Q: The target is bacterial D-ribose pyranase: MRKTSLLNSNISSVISKMGHTDMLAIGDCGLPIPKETERIDLALIKGVPGFIETLKAILEELQVEEVLIAKETEKVSPELFTEIKEIIKDTKITFISHEELKKELKDCKAVVRTGEQTPYANIILKSGVVF

The starting antibody Fv, numbered sequentially along each chain, is: VH: EVQLVESGAEVKKPGSSVKVSCKASGDSLRNVPVSWVRQAPGQGLEWMGGIKLLYDMENYAQKFQGRVTITADESTSTAYMELSSLRSEDTAVYYCARSSSEDDDSDDYRDAMVVWGQGTTVTVSS VL: QSALTQPASVSGSLGQSVTISCTGSSSDPDLMDVVSWYQQHPGKAPNLMIYDDIRISGVSNRFSGSKSGNTASLTISGLQAEDEADYYCSSKLLLLQDVFGGGTKLTVL

This is the structural model for those sequences.
């Protein structure tokens, strides 16, 4: 049994192989995921798992120095964006357009697909220096 | 390959409603947006609205808000556009459009209007 | 009036280049974030040529898109008679929020 709440072995395996500045994305149910990028598909039914609970679980295991968030997220989904800020606290946020975020996915180690139905509920987590 | 086939031409009286269908062959309508675009004779393209079933989301251009209803039936792979309170200026060709495939090799334009229906002519006259 | 402004017509000679402009309102700088270009021949549905900075598969490399500030441009090099058509720019403001320019008629001389 792991010491964190994260039970998904595919996500944990990806995190364990990530070096400094490697990226992991978490997205809503409709985020297009490039064929060349590893898809970790958690979506069970509409809304499950949620984006926020998935983010919290991953951040218990992954040390993050910077996140990329689409500028559309705050504009369209301000309540979700507020929740993200509360979770990541002082972590550096770089805002990019949603089109730029989609282009960055090909450079991610994996994309975790949630069941979240909120549009623009996506984040790219850049690994920090740990250990 | 995805193809979109629209319902046949309609002749309508002012004040009535029209409902145009758009059936996708060879693919689901769930994961990509379907848009409706019209073109009056001799005029430009006008985006009317769209639907994305995955998000349970539809939206409309402000010009049509309150008169247009866009729905879709995933089980029959068919989208619908209903325009009410028809006027003579609603005489136009009505197109549906979506991406080429949910499994398109290029995710960069999954939300683009790549595949278009043949168009449905709606004529509003008394 | 459309939020995207295109010239009503442009012309060019066979083998030359032509550029069609699409200018967004200065009051909405995000309007030009995602701009697409469509070609439409008479009696036919529009055909997507360029989505943002990506040329659609099967579209000739004579077609290229660019943007600077609040203006996007479609450049057609090596003009051919078949390029004579109407051209529309469009903007994707947000998911399910699209707008078209007024269209430009290209005449090949």
């Amino acid at each position: 049994m792991r010491k964190t709440s994260l039970l998904n072995s595919n996500i944990s395996s990806v995190i364990s192989k990530m070096g400094h500045t490697d990226m992991l994305a978490i997205g809503d149910c409709g985020l297009p995921i490039p064929k060349e990028t590893e898809r970790i598909d958690l979506a069970l039914i509409k809304g499950v798992p949620g984006f926020i609970e998935t983010l919290k679980a991953i951040l218990e295991e992954l040390q993050v120095e910077e996140v990329l968030i689409a500028k559309e997220t705050e504009k369209v989904s301000p309540e979700l964006f507020t929740e993200i800020k509360e979770i990541i606290k002082d972590t550096k946020i770089t805002f990019i357009s949603h089109e730029e975020l989609k282009k960055e996915l090909k450079d991610c180690k994996a994309v975790v697909r949630t069941g979240e139905q909120t549009p623009y509920a996506n984040i790219i987590l850049k690994s920090g220096v740990v250990f | 390959e995805v193809q979109l086939v629209e319902s046949g031409a309609e002749v309508k009286k002012p004040g009535s409603s029209v409902k145009v269908s758009c059936k996708a062959s060879g693919d689901s309508l769930r994961n990509v947006p379907v848009s409706w675009v019209r073109q009056a004779p001799g005029q430009g393209l006008e985006w009317m609205g769209g639907i994305k079933l995955l998000y349970d989301m539809e939206n409309y251009a402000q010009k049509f808000q309150g008169r247009v209803t866009i729905t879709a039936d995933e089980s029959t792979s068919t989208a619908y556009m209903e325009l009410s309170s028809l006027r003579s200026e609603d005489t136009a060709v009505y197109y549906c459009a979506r991406s080429s495939s949910e499994d398109d090799d290029s995710d960069d334009y999954r939300d683009a209007m790549v595949v278009w229906g043949q168009g449905t002519t709606v004529t509003v006259s008394s | 009036q459309s939020a995207l402004t295109q010239p009503a017509s442009v012309s060019g000679s066979l083998g030359q280049s032509v550029t069609i402009s699409c200018t967004g309102s200065s009051s909405d700088p995000d309007l030009m974030d995602v701009v697409s270009w469509y070609q439409q021949h008479p009696g036919k549905a529009p055909n997507l040529m360029i989505y943002d900075d990506i040329r659609i598969s099967g579209v000739s490399n004579r077609f290229s898109g660019s943007k600077s500030g609040n203006t996007a441009s479609l450049t057609i090099s090596g003009l051919q008679a078949e390029d004579e058509a109407d051209y529309y720019c469009s903007s994707k403001l947000l998911l399910l929020q699209d707008v078209f320019g007024g269209g430009t008629k290209l005449t090949v001389l």

A: All structures and binding outcomes discussed here are computed predictions, and none comes from an experiment.

Q: What does VL D30W+D33W+V34K do?

A: Predicted affinity decreases sharply. In the starting design, which remains the parent, VL Asp30 and Asp33 form salt bridges with target Lys71, and VL Val34 rests against target Glu99. The variant cannot be placed reliably on the target. Lost acids, added bulk or the new positive charge could each be responsible.

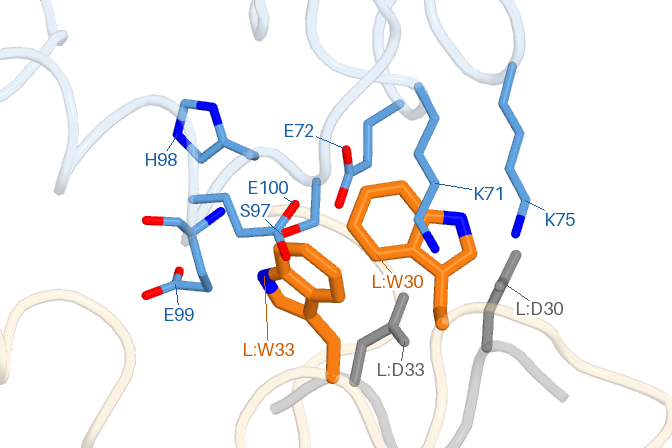
VL D30W+D33W overlaid on the parent's pose near target Lys71 and Glu99, with old side chains gray, new ones orange and target residues blue. Only one of the repeated predictions is pictured each time, with dashes for its possible hydrogen bonds; the description keeps to bonds found in a majority of the models.

Q: How about VH R30Y?

A: It is predicted to be neutral and is not kept. VH Arg30 has no consistent partner, whereas tyrosine lies against target Lys46. Meanwhile VH Arg110 loses its contact with target Pro32, so gain and loss may cancel.

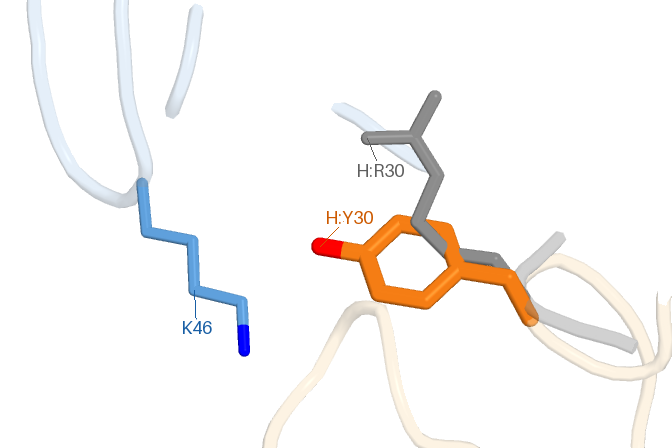
VH R30Y beside target Lys46.

Q: And VH K52S?

A: This is expected to help, and it becomes the parent. The CDR-H2 lysine only grazes target Gly30, and serine makes no lasting contact. Elsewhere, VH Glu102 gains a salt bridge with target Arg39 and VH Asp107 a hydrogen bond to the target Lys35 backbone, while VL Leu95 leaves target Pro119. Any benefit therefore seems indirect.

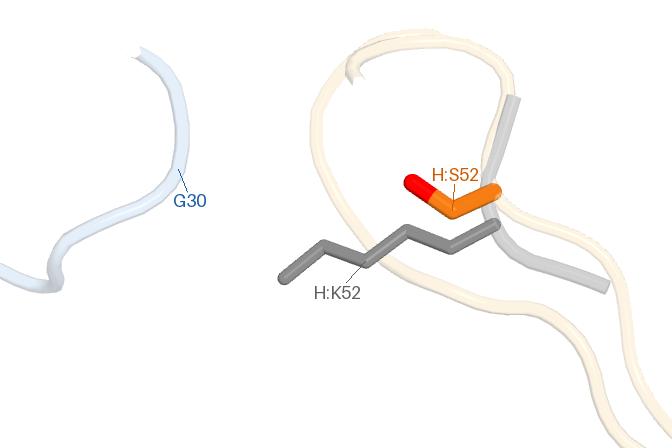
VH K52S beside target Gly30.

Q: What happens with VH L54I+R110Y?

A: Predicted affinity increases, and both replacements carry forward. VH Ile54 keeps leucine's contact with target Cys29 and its backbone hydrogen bond to target Gln117, and also reaches target Gly30. VH Tyr110 gives up arginine's contact with target Pro32, which VH Tyr109 takes over. VL Leu95 returns to target Pro119, although VH Asp107 loses its hydrogen bond. A closer fit against the target's loops is plausible, but neither replacement can be credited alone.

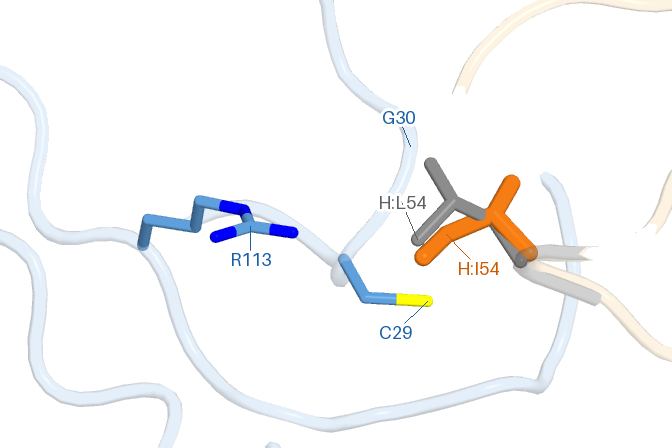
VH L54I with target Cys29, Gly30 and Arg113.

Q: What does VH R30Y do in this parent?

A: Predicted binding is again essentially unchanged, so the parent stays. Tyrosine meets target Lys46 where arginine has no stable contact, and VL Asp30 gains a salt bridge with target Lys75. Extra contacts do not necessarily make a better design.

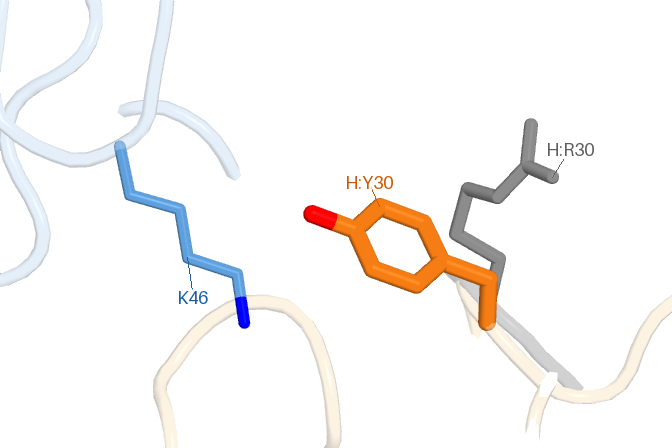
VH R30Y and target Lys46.

Q: How does VL D33L fare?

A: It is a poorer predicted binder and is dropped. VL Asp33 only brushes target Ser97 and Glu99 here, and leucine just reaches target Glu72. Such faint contacts do not explain the loss, though a hydrophobic side chain may be ill suited to this polar surface.

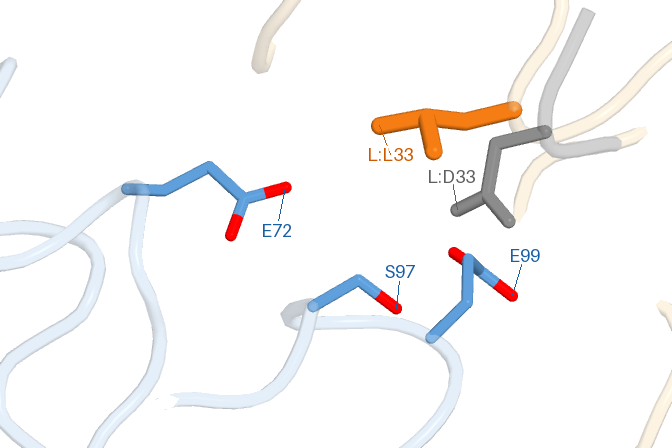
VL D33L among target Glu72, Ser97 and Glu99.

Q: What about VH R30Y+S52K?

A: The pair is predicted to be neutral, leaving the parent in place. Neither old residue engages the target steadily. VH Tyr30 now grazes target Lys46, and VH Lys52 hydrogen-bonds to the target Gly30 backbone. VL Asp30 and Asp33 gain salt bridges with target Lys75 and Lys71, respectively, but VH Leu53 loses a backbone hydrogen bond to target Lys46. Serine at VH position 52 thus appears dispensable in this setting.

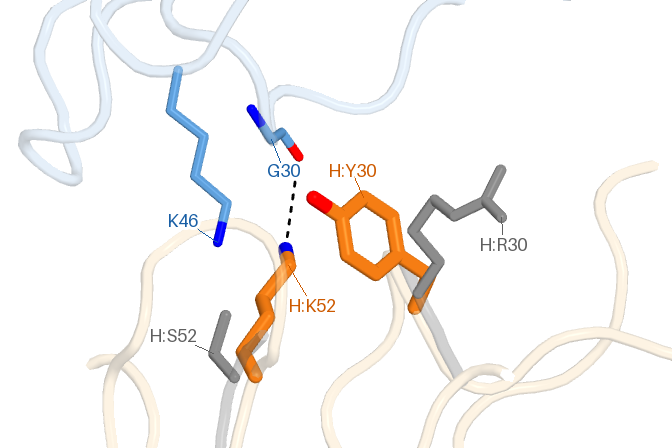
VH R30Y+S52K with target Gly30 and Lys46.

Q: And VH S52K+A112G together with VL D52Y?

A: Predicted binding is improved, making this the new parent. VL Asp52 forms a salt bridge with target Lys103, whereas tyrosine lies against target Glu99 and hydrogen-bonds to target Glu100. VL Tyr51 also settles against that Glu99. Tyrosine may suit this helix because its ring can cover a glutamate's carbon chain while its hydroxyl bonds to a carboxylate.

VH Lys52 skims target Gly30, unlike serine, and VH position 112 has no steady contact before or after. VL Asp30 gains the bridge to target Lys75. On the other side, VL Asp53 nears the like-charged target Glu100, VH Leu53 loses its bond to target Lys46, and VH Met57 leaves target Pro119. The contributions of the three replacements cannot be separated.

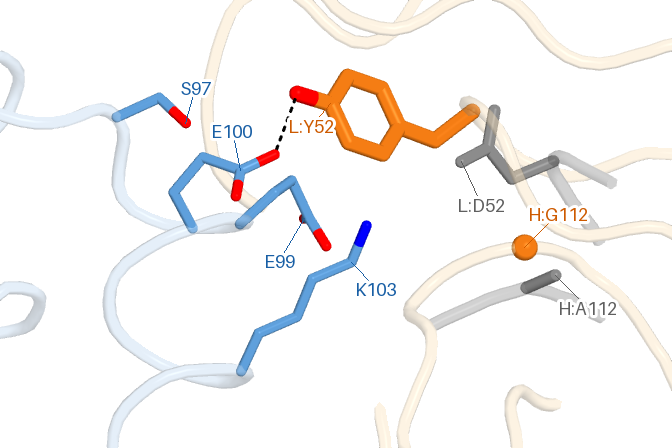
VL D52Y and VH A112G with target Ser97, Glu99, Glu100 and Lys103.

Q: What is the effect of VL D30P?

A: It is predicted to be strongly deleterious and is rejected. VL Asp30 pairs with target Lys75 in the parent, and no dependable binding arrangement emerges with proline. Proline both removes the charge and restricts the backbone, so the cause could be the missing salt bridge or a distorted CDR-L1.

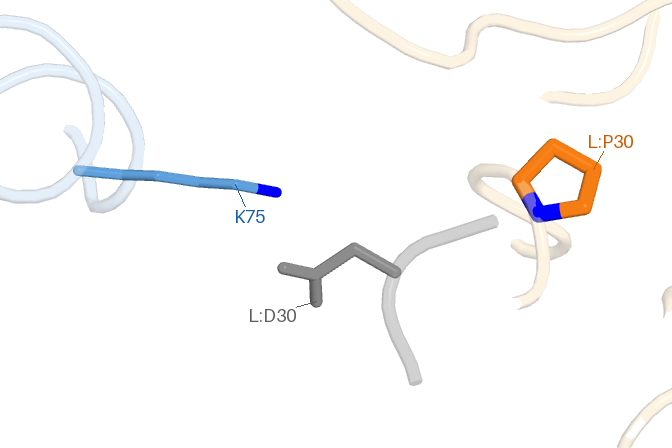
VL D30P overlaid on the parent's pose beside target Lys75.

Q: How does VH Y55G+Y109M compare?

A: Predicted binding is greatly reduced, so both tyrosines stay. VH Tyr55 hydrogen-bonds to target Asp28 and nestles among target Asp28, Cys29, Gly30, Gln117 and Pro119. Glycine keeps only glancing contact with that Cys29 and Gln117. VH Ile54 and Asp56 also lose their hydrogen bonds to target Gln117, and VL Leu95 leaves target Pro119.

VH Met109 still covers target Pro32, Ile33 and Pro34, but lacks tyrosine's hydrogen bond to the Ile33 backbone. The contacts point to Y55G as the larger problem, although no variant isolates it.

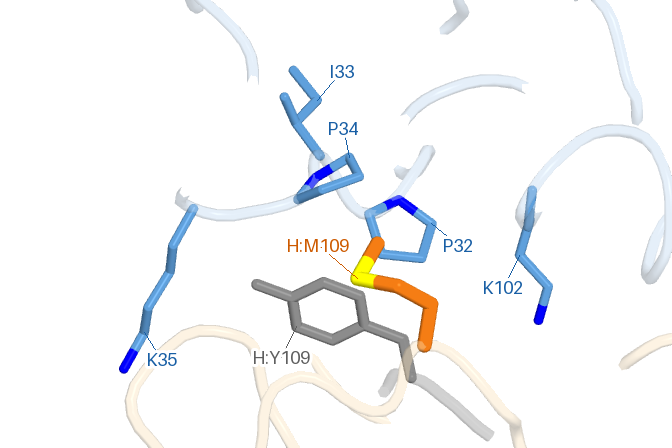
VH Y109M with target Pro32, Ile33, Pro34, Lys35 and Lys102.

Q: What comes of VH L53D+E102L?

A: This is expected to hurt and is not adopted. VH Glu102 touches target Pro32, hydrogen-bonds to the target Ile33 backbone and pairs with target Arg39. Leucine, with no polar group, keeps none of this. VH Asp53 loses only leucine's faint contact with target Lys46, so the missing glutamate is the likelier cause, though the new aspartate may contribute.

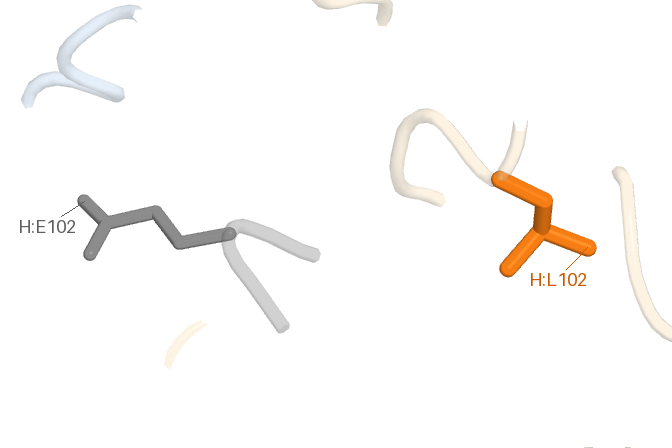
VH E102L, with the parent overlaid on the variant's pose and no target residue close enough to draw.

Q: What about VH D103E+D107Q with VL L94V?

A: Predicted affinity holds about level, and the parent is retained. Either acid at VH position 103 merely skims target Lys35. VH Gln107 removes a negative charge near target Glu36 and makes a backbone hydrogen bond with target Lys106. VL Leu94 contacts target Glu72, Val76 and Tyr120, whereas the shorter valine meets target Lys75 and Val76, and VL Leu95 loses target Pro119. Reduced repulsion may offset poorer packing.

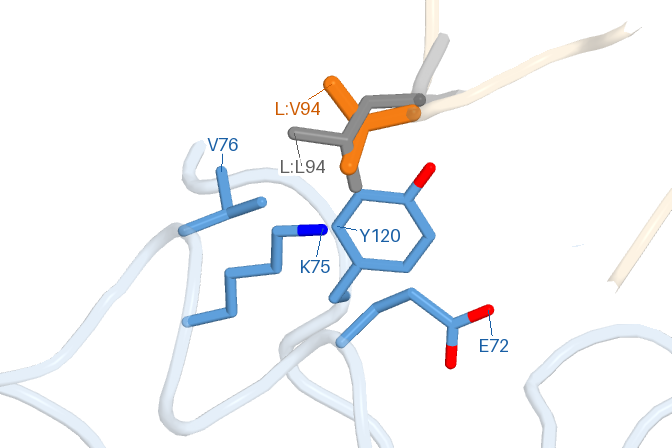
VL L94V with target Glu72, Lys75, Val76 and Tyr120.

Q: And VH D56G?

A: Predicted affinity decreases, so aspartate stays. VH Asp56 lies against target Lys46, forms a salt bridge with it and hydrogen-bonds to target Gln117. Glycine retains only a light touch on that glutamine. A new hydrogen bond from VH Tyr109 to the target Lys35 backbone apparently fails to make up for the missing carboxylate.

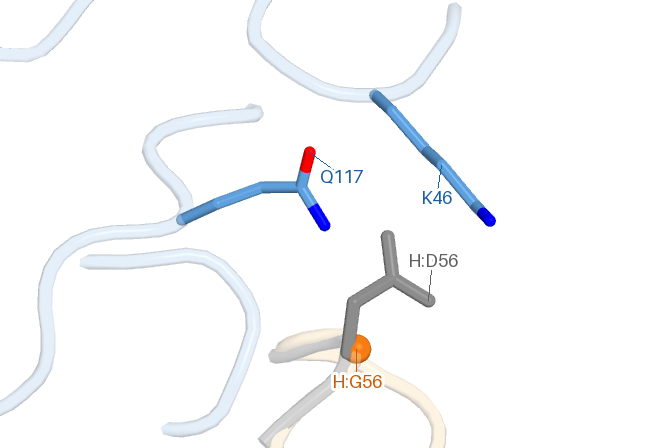
VH D56G with target Lys46 and Gln117.

Q: What does VH D105E+D107W do?

A: It is expected to make little difference and is not kept. VH Asp105 scarcely reaches target Lys35, and VH Asp107 sits near the like-charged target Glu36. Neither new side chain finds a steady partner, which suggests that these positions lie at a tolerant edge of the interface.

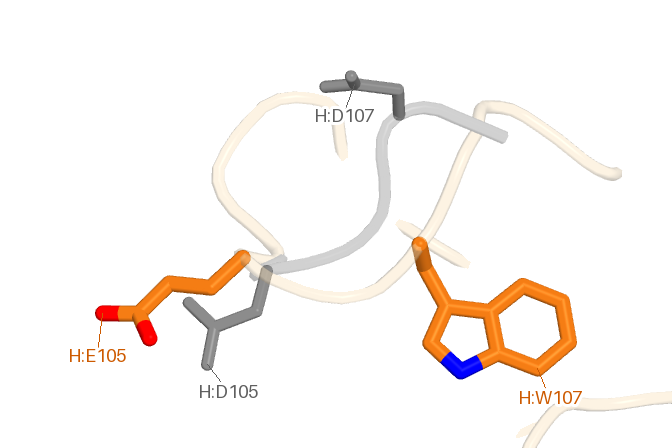
VH D105E+D107W, with the parent overlaid on the variant's pose and no target residue within drawing range.

Q: Which design is best overall?

A: The one carrying VH L54I+R110Y+A112G and VL D52Y, with VH position 52 back to lysine. It is a far better predicted binder than the start.

Its sequence is: VH: EVQLVESGAEVKKPGSSVKVSCKASGDSLRNVPVSWVRQAPGQGLEWMGGIKLIYDMENYAQKFQGRVTITADESTSTAYMELSSLRSEDTAVYYCARSSSEDDDSDDYYDGMVVWGQGTTVTVSS VL: QSALTQPASVSGSLGQSVTISCTGSSSDPDLMDVVSWYQQHPGKAPNLMIYYDIRISGVSNRFSGSKSGNTASLTISGLQAEDEADYYCSSKLLLLQDVFGGGTKLTVL

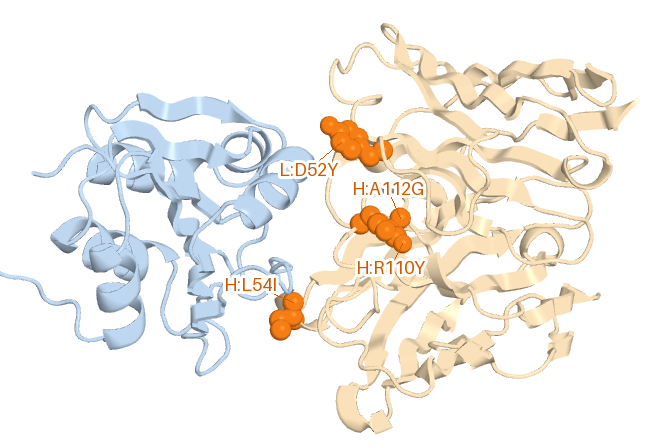
The final complex, with the target pale blue, the binder pale orange and side chains that differ from the start as orange spheres.

Q: What does this target want from a binder?

A: The predictions favor a CDR-H2 that fits the target loops around Cys29 and Gln117, with an aliphatic residue at VH 54, tyrosine at VH 55 and an acid at VH 56 facing target Lys46. In CDR-H3, they favor VH Tyr109 along target Pro32 to Pro34, and VH Glu102 facing target Arg39. VH Asp108 and Asp111 also pair with target Lys106 and Lys102, though no variant probes them.

On VL, the preferred design sets Asp30 against target Lys75, Tyr51 and Tyr52 against target Glu99, and Leu94 and Leu95 against target Tyr120.

The predictions disfavor glycine at the CDR-H2 contact positions, proline at VL 30, and hydrophobic residues in place of the CDR-L1 acids or, probably, VH Glu102. They show little gain from the replacements at VH 30, 103, 105 and 107.